The target was a methylated-DNA-protein-cysteine methyltransferase related protein, with this sequence: MEKPDSEPGEVPKHAAPSQPTASQTERCTALYAALAQVPAGCVVSYGELAAHAGLGRAARWVGRILSQLPDGTTLPWHRVICAGGRLGLPTGSHAGAEQRCRLRDEGVPVHNDRVDMPRYGWRPTEHSG

The starting binder was this nanobody: QVKLEESGGGLVQAGGSLRLSCAASGRTFSIDSMGWFRQTPGKERELVAAISISDGSTHYADSVKGRFTISRDNAKSTVYLQMNSLKPEDTAVYYCAAIDFSGAHVYWGPGTQVTVSS

In silico complex, binder last:
């Protein structure tokens, strides 16, 4: 059973030392492009996002990369949640509060730290309209 | 600001070839990776091929391995996708993307249509 760590959302942590390899470049390219496509009004789990990006079972790695995103990012990290619909970021943290606010503004209800995944989960082949 | 512009799309018979080009302009010094994605109506954009700007390493989707080749020019401002042995299943809008890892931004081109007729 996978869950991402409780991340404080105030400031992204400094990333590990830069070590650009072909594998890291390919994975980040795929992840960022997949995340950029998640539409407003939808959510995706860390594992589902990894699968959509062609990365296999990489939910923990996805969570780590998302925790390192800079404050000015245009990537919709707030649309990424734990499997089963649970929000992993605490309500009392700045990032957790921001995530909940942005999801609600996009029409995704959050109740008891959960989203209704059957209703709001991103299904790329079914989100044409 | 990075601007991307694709060219080279069109109509081709199955078994044929096309070469796509993507020219990047603007503040390209921050770009770590460029790639080609494709999208059919009602589906997500899928990665076709990517190339690292720093070391030239490449990655391909399984569906195109052995048929498509991504490359870049010496100045690293333009990337190409050589598409050989085209199949009707390759019909899609092809988008160039440039990815800035540290800034966490994805820049997209407007797309170019590739249609492979049987």
């Amino acid at each position: 059973m996978e869950k991402p760590d409780s991340e404080p959302g105030e400031v992204p942590k400094h990333a590990a030392p830069s070590q650009p390899t072909a594998s890291q470049t390919e994975r980040c390219t795929a992840l960022y492009a997949a995340l950029a496509q998640v539409p407003a009004g939808c959510v995706v789990s860390y594992g589902e996002l990894a699968a959509h990006a062609g990365l296999g079972r990489a939910a923990r790695w996805v969570g780590r990369i998302l925790s390192q995103l800079p404050d000015g990012t245009t990537l919709p990290w707030h649309r990424v949640i734990c499997a089963g619909g649970r929000l992993g970021l605490p309500t009392g943290s700045h990032a957790g509060a921001e995530q909940r606010c942005r999801l609600r503004d996009e029409g995704v209800p959050v109740h008891n730290d959960r989203v209704d995944m059957p209703r709001y989960g991103w299904r790329p082949t079914e989100h044409s309209g | 600001q990075v601007k991307l512009e694709e060219s080279g799309g069109g109509l081709v018979q199955a078994g044929g070839s096309l070469r796509l080009s993507c020219a990047a302009s603007g503040r390209t010094f921050s770009i770590d990776s460029m790639g080609w994605f494709r999208q059919t109506p009602g589906k997500e954009r899928e990665l076709v091929a990517a190339i690292s700007i720093s070391d030239g390493s490449t990655h391909y989707a399984d569906s195109v391995k052995g048929r498509f080749t991504i490359s870049r020019d010496n100045a690293k401002s333009t990337v190409y996708l050589q598409m050989n042995s085209l199949k009707p299943e390759d019909t899609a809008v092809y988008y160039c993307a440039a990815i800035d890892f540290s800034g966490a931004h994805v820049y997209w081109g407007p797309g170019t249509q590739v249609t492979v007729s049987s």

The site centred on a helical stretch of the target that presented T25, E26, C28, T29, Y32, A33 and Q37, with the loop around P70 and T73 nearby. The nanobody laid CDR3 against both helix and loop, while CDR1 and CDR2 met the early part of the helix. Its framework residues F37, R45 and W108 covered the later part, and its E44 reached target P124. Residues are numbered sequentially along each chain, not by an antibody scheme. All structures and effects on binding here were computed, not measured.

The first round made the CDR3 edit A104L. The alanine had rested against target P70 and formed a backbone hydrogen bond with target T73. Predicted affinity fell, and the starting design remained the current lead. The leucine variant could not be placed reliably on the target, so there were no new contacts to inspect, but the larger side chain may have lacked room beside the loop.

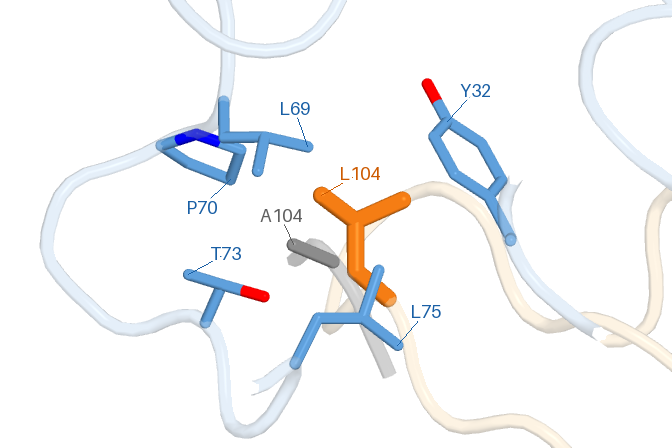
A104L is shown with the old side chain in gray, the new one in orange, and target Y32, L69, P70, T73 and L75 in blue. Each close-up shows one of several predicted models, with close polar atoms joined by dashes; the description keeps to bonds found in a majority of the models.

Next came S33T in CDR1, where the serine lay against target T29 and hydrogen-bonded to it. Predicted affinity held about level, and the edit was not kept. The threonine only grazed target T25 and T29, while elsewhere binder H105 gained contact with target T74. Either the serine's hydrogen bond was worth little or the new contact offset its loss.

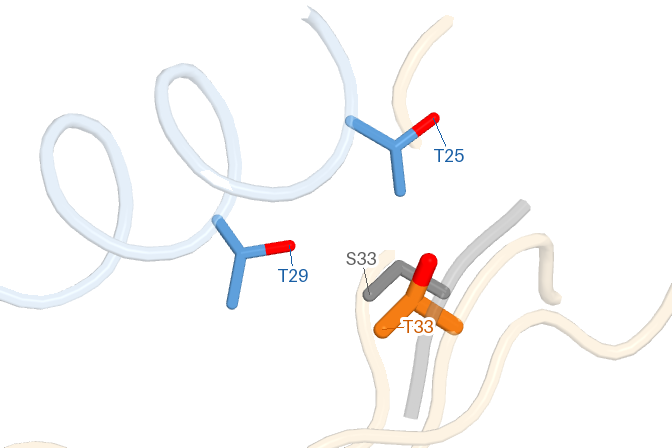
S33T is shown beside target T25 and T29.

Round three tried D100S, at a CDR3 aspartate that merely brushed target Y32. Predicted affinity rose, and this variant became the current lead. The serine touched Y32 just as lightly, so direct contacts did not explain the gain. Removing a charge near the interface may have lowered the cost of shedding water, or let CDR3 settle differently.

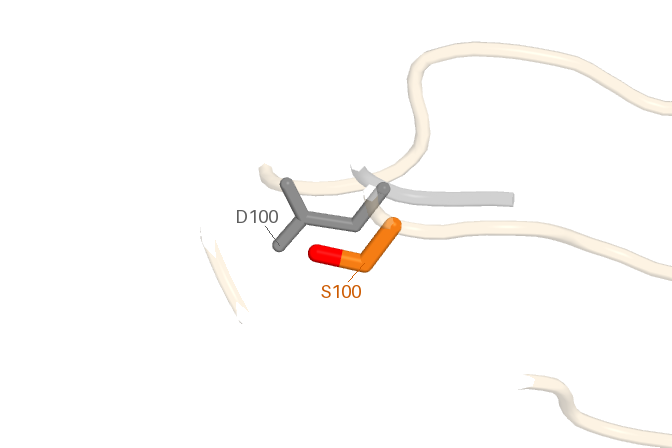
D100S is shown with no target residue close enough to be drawn.

With S100 in place, round four introduced G103Y at a CDR3 glycine in marginal contact with target P70 and T73. There was no appreciable change in predicted affinity, so the glycine stayed. For all its size, the tyrosine only skimmed target P70, T73 and T74, which suggested that the position had space for a ring but no pocket to bury it in.

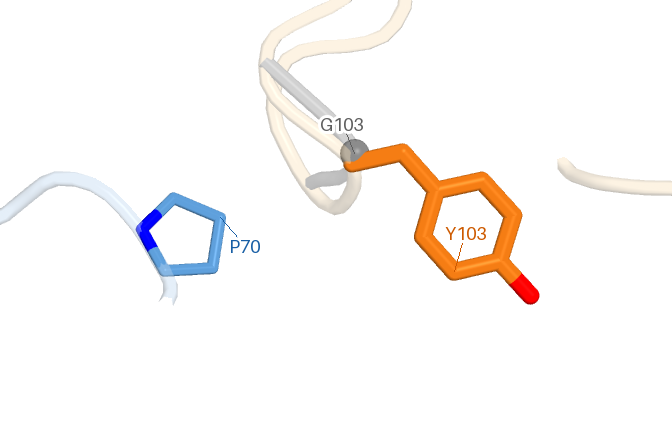
G103Y is shown next to target P70.

The fifth round moved to CDR2 with S52N, replacing a serine that scarcely reached target T25. Predicted affinity stayed about the same, and the current lead was unchanged. The asparagine did pack against T25 and hydrogen-bond to it. A polar group gives up bonds to water to make such a contact, and the exchange may have been roughly even here.

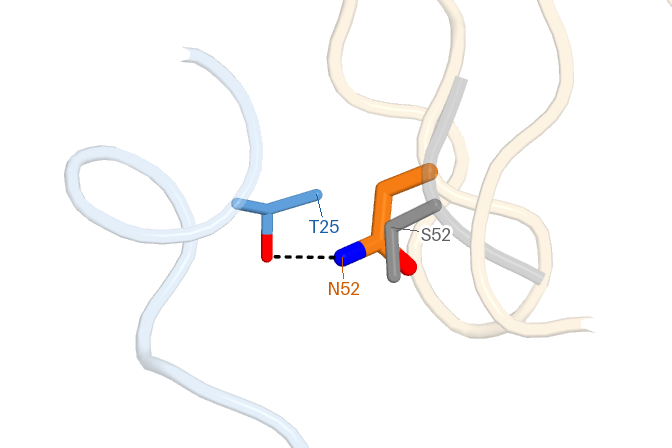
S52N is shown with target T25.

In round six the edit was I99T, at a CDR3 isoleucine seated on target T29 and Y32. Predicted affinity fell sharply, and the isoleucine was retained. No trustworthy bound arrangement emerged for the variant. Threonine keeps the branched shape but is shorter and carries a hydroxyl, so the likely cost was lost nonpolar packing against the T29 methyl group and the Y32 ring.

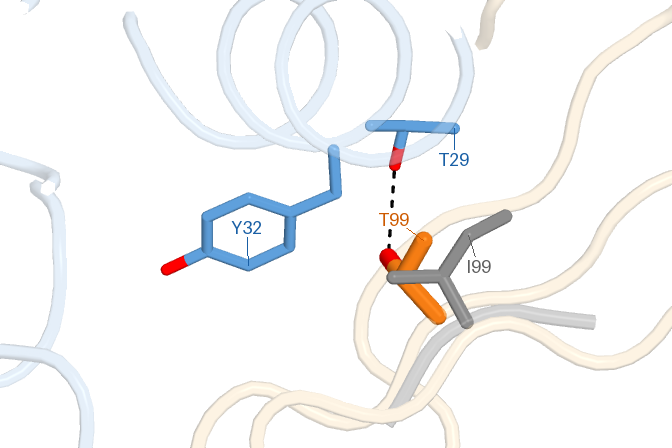
I99T is shown against target T29 and Y32.

Round seven repeated S33T, now on the design carrying S100, in which binder S33 still hydrogen-bonded to target T29. Predicted affinity again hardly moved, and the edit was set aside. The threonine lost the bond and made only glancing contact with target T25 and T29. This time nothing was gained elsewhere, which strengthened the inference that the bond contributed little.

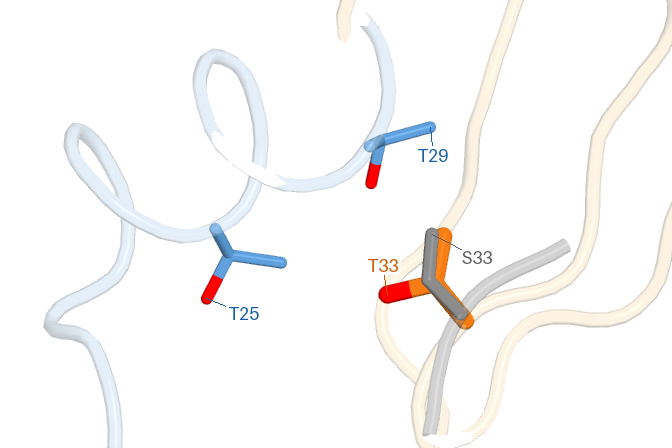
S33T is shown in the S100 background, with target T25 and T29.

The eighth round made F101W in CDR3. The phenylalanine had lain along the target helix, against T25, C28 and Y32. A large fall in predicted affinity followed, and the current lead stood. The tryptophan variant had no dependable modelled complex, so the reason was uncertain, but its fused rings were plausibly too broad for a spot that accommodated a single ring.

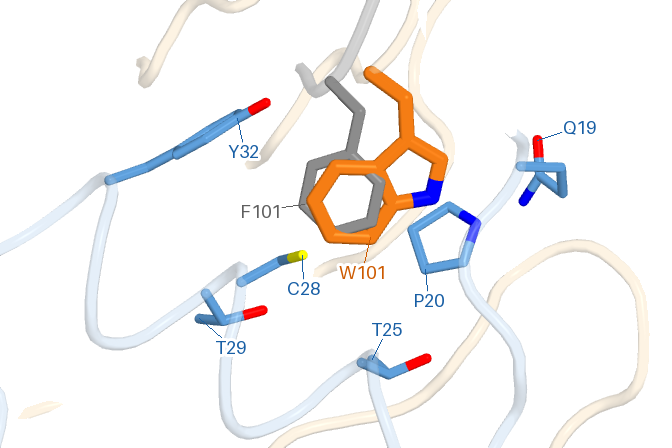
F101W is shown among target Q19, P20, T25, C28, T29 and Y32.

Round nine added one carbon through V106I, at a CDR3 valine that contacted target Y32 and A36. Predicted affinity fell, so the valine was kept. The isoleucine still met Y32 but touched target A33 in place of A36. Elsewhere, binder A104 gained contact with Y32, and binder E44 lost its contact with target H52. Changes so widely spread suggested that the extra bulk had nudged the nanobody into a less favorable seating.

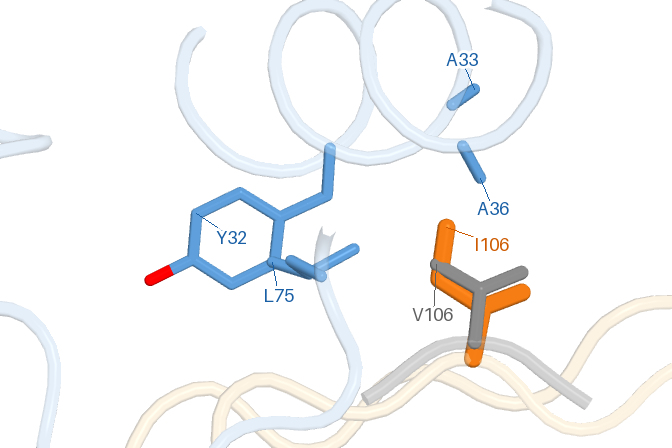
V106I is shown with target Y32, A33, A36 and L75.

The tenth round tried A104G. In the current lead, this alanine nestled against target P70, T73 and L75 and made a backbone hydrogen bond to T73. Predicted affinity rose by a wide margin, and the design with S100 and G104 became the current lead. The glycine gave up the side-chain packing but kept the bond to T73 and added a backbone-to-backbone hydrogen bond with target T74. Binder H105 now leaned on T73, and binder F101 regained a backbone hydrogen bond to target Y32 that had been present at the start. Glycine's small size and torsional freedom probably let the two backbones fit more closely, a reading consistent with the earlier result for leucine.

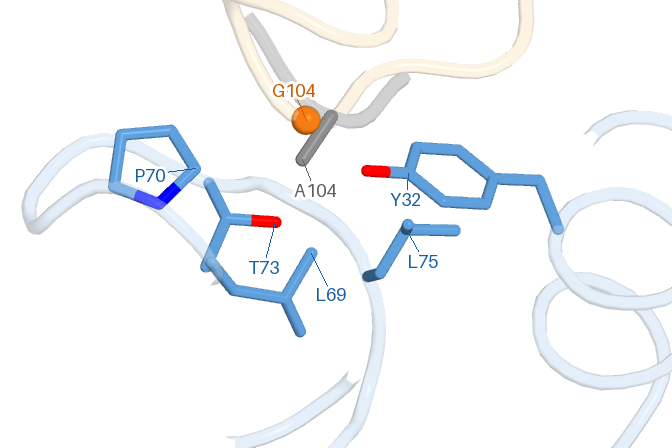
A104G is shown amid target Y32, L69, P70, T73 and L75.

Round eleven brought S102R, at a CDR3 serine in only faint contact with target P70. Predicted affinity was essentially unchanged, and the edit was not carried forward. The arginine did no more than graze target Q19 and P70. With no salt bridge in the model, its charge probably remained in solvent.

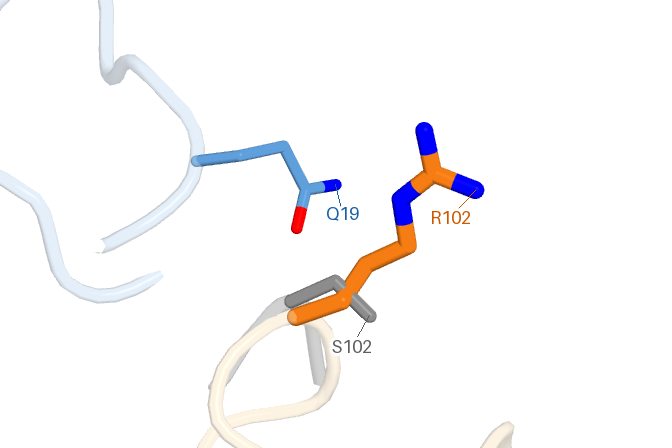
S102R is shown near target Q19.

Two edits came together in round twelve, S33V in CDR1 and H59M in CDR2. The serine had been hydrogen-bonded to target T29, and the histidine had rested on target E26. Predicted affinity rose, and both edits joined the current lead. The valine made only slight contact with target T25 and T29, whereas the methionine kept the E26 contact and extended to T29. Binder W108 meanwhile lost its contact with target A33. A flexible, nonpolar methionine could suit the aliphatic parts of E26 and T29, but neither edit was tried alone, so the gain belonged to the pair.

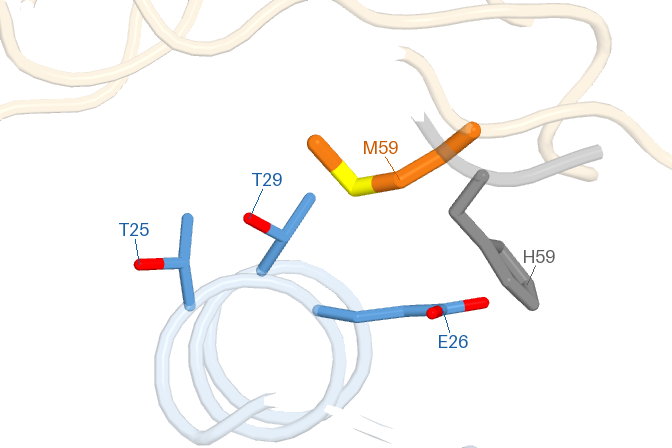
H59M is shown with target T25, E26 and T29.

Round thirteen applied S102R to this new background, where the serine still lay at the fringe of target P70. Once more predicted affinity stayed flat, and the serine remained. The arginine made the same marginal contact, as expected if this position faced mostly away from the target.

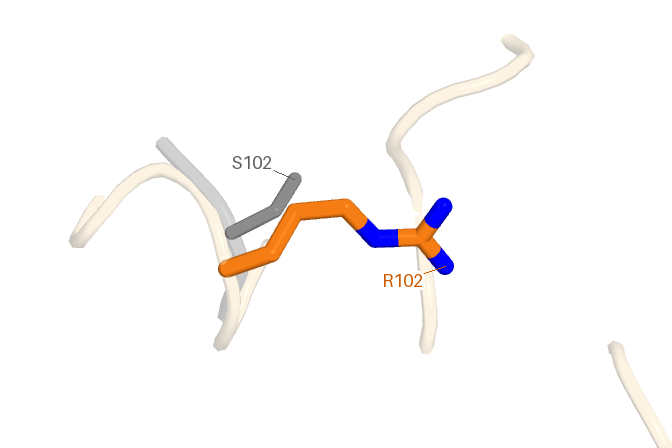
S102R is shown without target residues, none being near enough to draw.

In round fourteen the edit was F101I. The phenylalanine now covered target T25, C28, T29 and Y32, with its backbone hydrogen-bonded to Y32. Predicted affinity was about the same, and the current lead kept its phenylalanine. The isoleucine preserved the backbone bond and the packing on T25, C28 and Y32. Both it and binder M59 lacked the T29 contact, while binder W108 returned to target A33. Taken with the tryptophan result, this implied that the position needed a hydrophobic group that fitted, not necessarily an aromatic one.

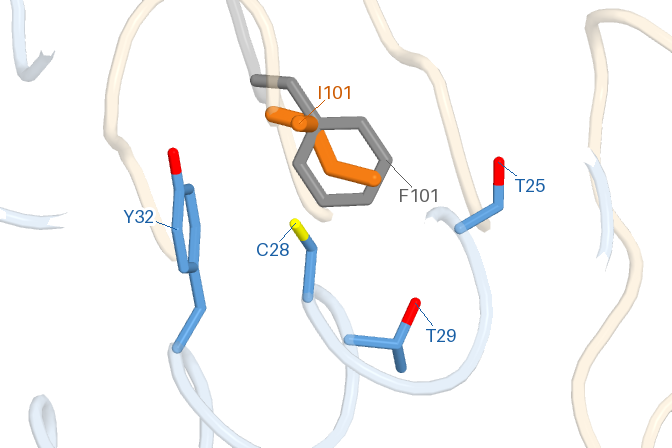
F101I is shown against target T25, C28, T29 and Y32.

Round fifteen combined S102L and G104D in CDR3. The serine had only brushed target P70, while the glycine had made the backbone hydrogen bonds to target T73 and T74. Predicted affinity fell steeply, and neither edit was kept. The variant's position on the target was too uncertain for contacts to be read. An aspartate crowding the target loop and burying a charge would fit the other results at position 104, but a contribution from the leucine could not be excluded.

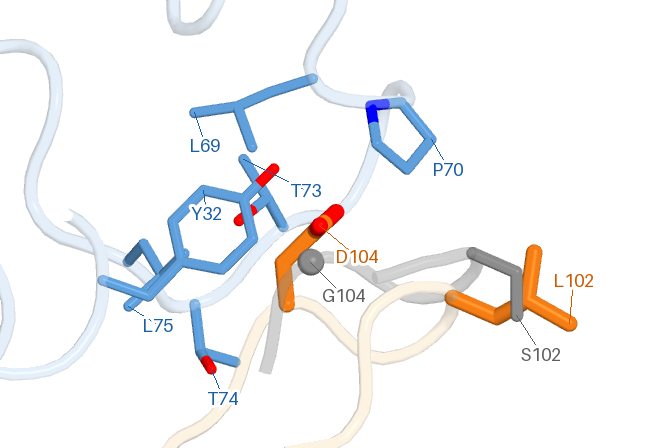
G104D and S102L are shown with target Y32, L69, P70, T73, T74 and L75.

The best design overall was the one from round twelve, carrying S33V, H59M, D100S and A104G. Its predicted affinity was far above that of the starting nanobody, and its interface was modelled with confidence.

Its sequence was: QVKLEESGGGLVQAGGSLRLSCAASGRTFSIDVMGWFRQTPGKERELVAAISISDGSTMYADSVKGRFTISRDNAKSTVYLQMNSLKPEDTAVYYCAAISFSGGHVYWGPGTQVTVSS

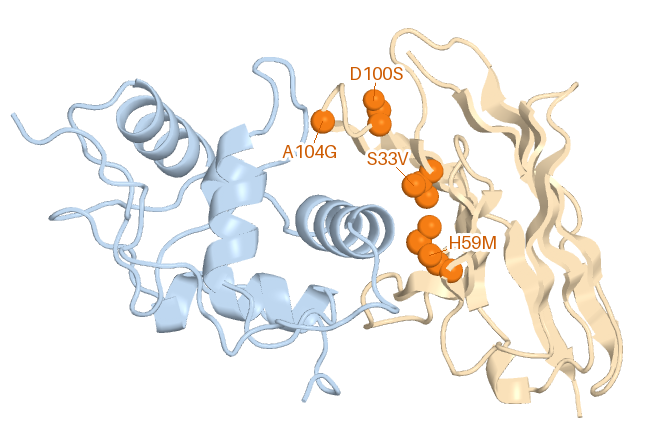
The whole final complex is shown with the target in pale blue, the binder in pale orange, and the side chains that differ from the start as orange spheres.

Against the target helix, the predictions favored closely sized hydrophobic side chains: binder I99 on target T29 and Y32, phenylalanine or isoleucine at binder position 101 on target T25, C28 and Y32, and binder V106 on target Y32 and A36. Against the target loop they favored glycine at binder position 104, bonding through its backbone to target T73 and T74, with binder H105 packing on both and hydrogen-bonding to T74. They also preferred serine to aspartate at binder position 100, and V33 with M59 as a pair. Framework residues F37, R45 and E44 completed the interface at target A33, Q37 and P124, though they were never varied.

Extra bulk at binder position 103, arginine at 102 and an added hydrogen bond at 52 brought no predicted benefit. The changes to avoid, by these predictions, were a smaller polar residue at 99, oversized replacements at 101 or 106, and probably any side chain at 104.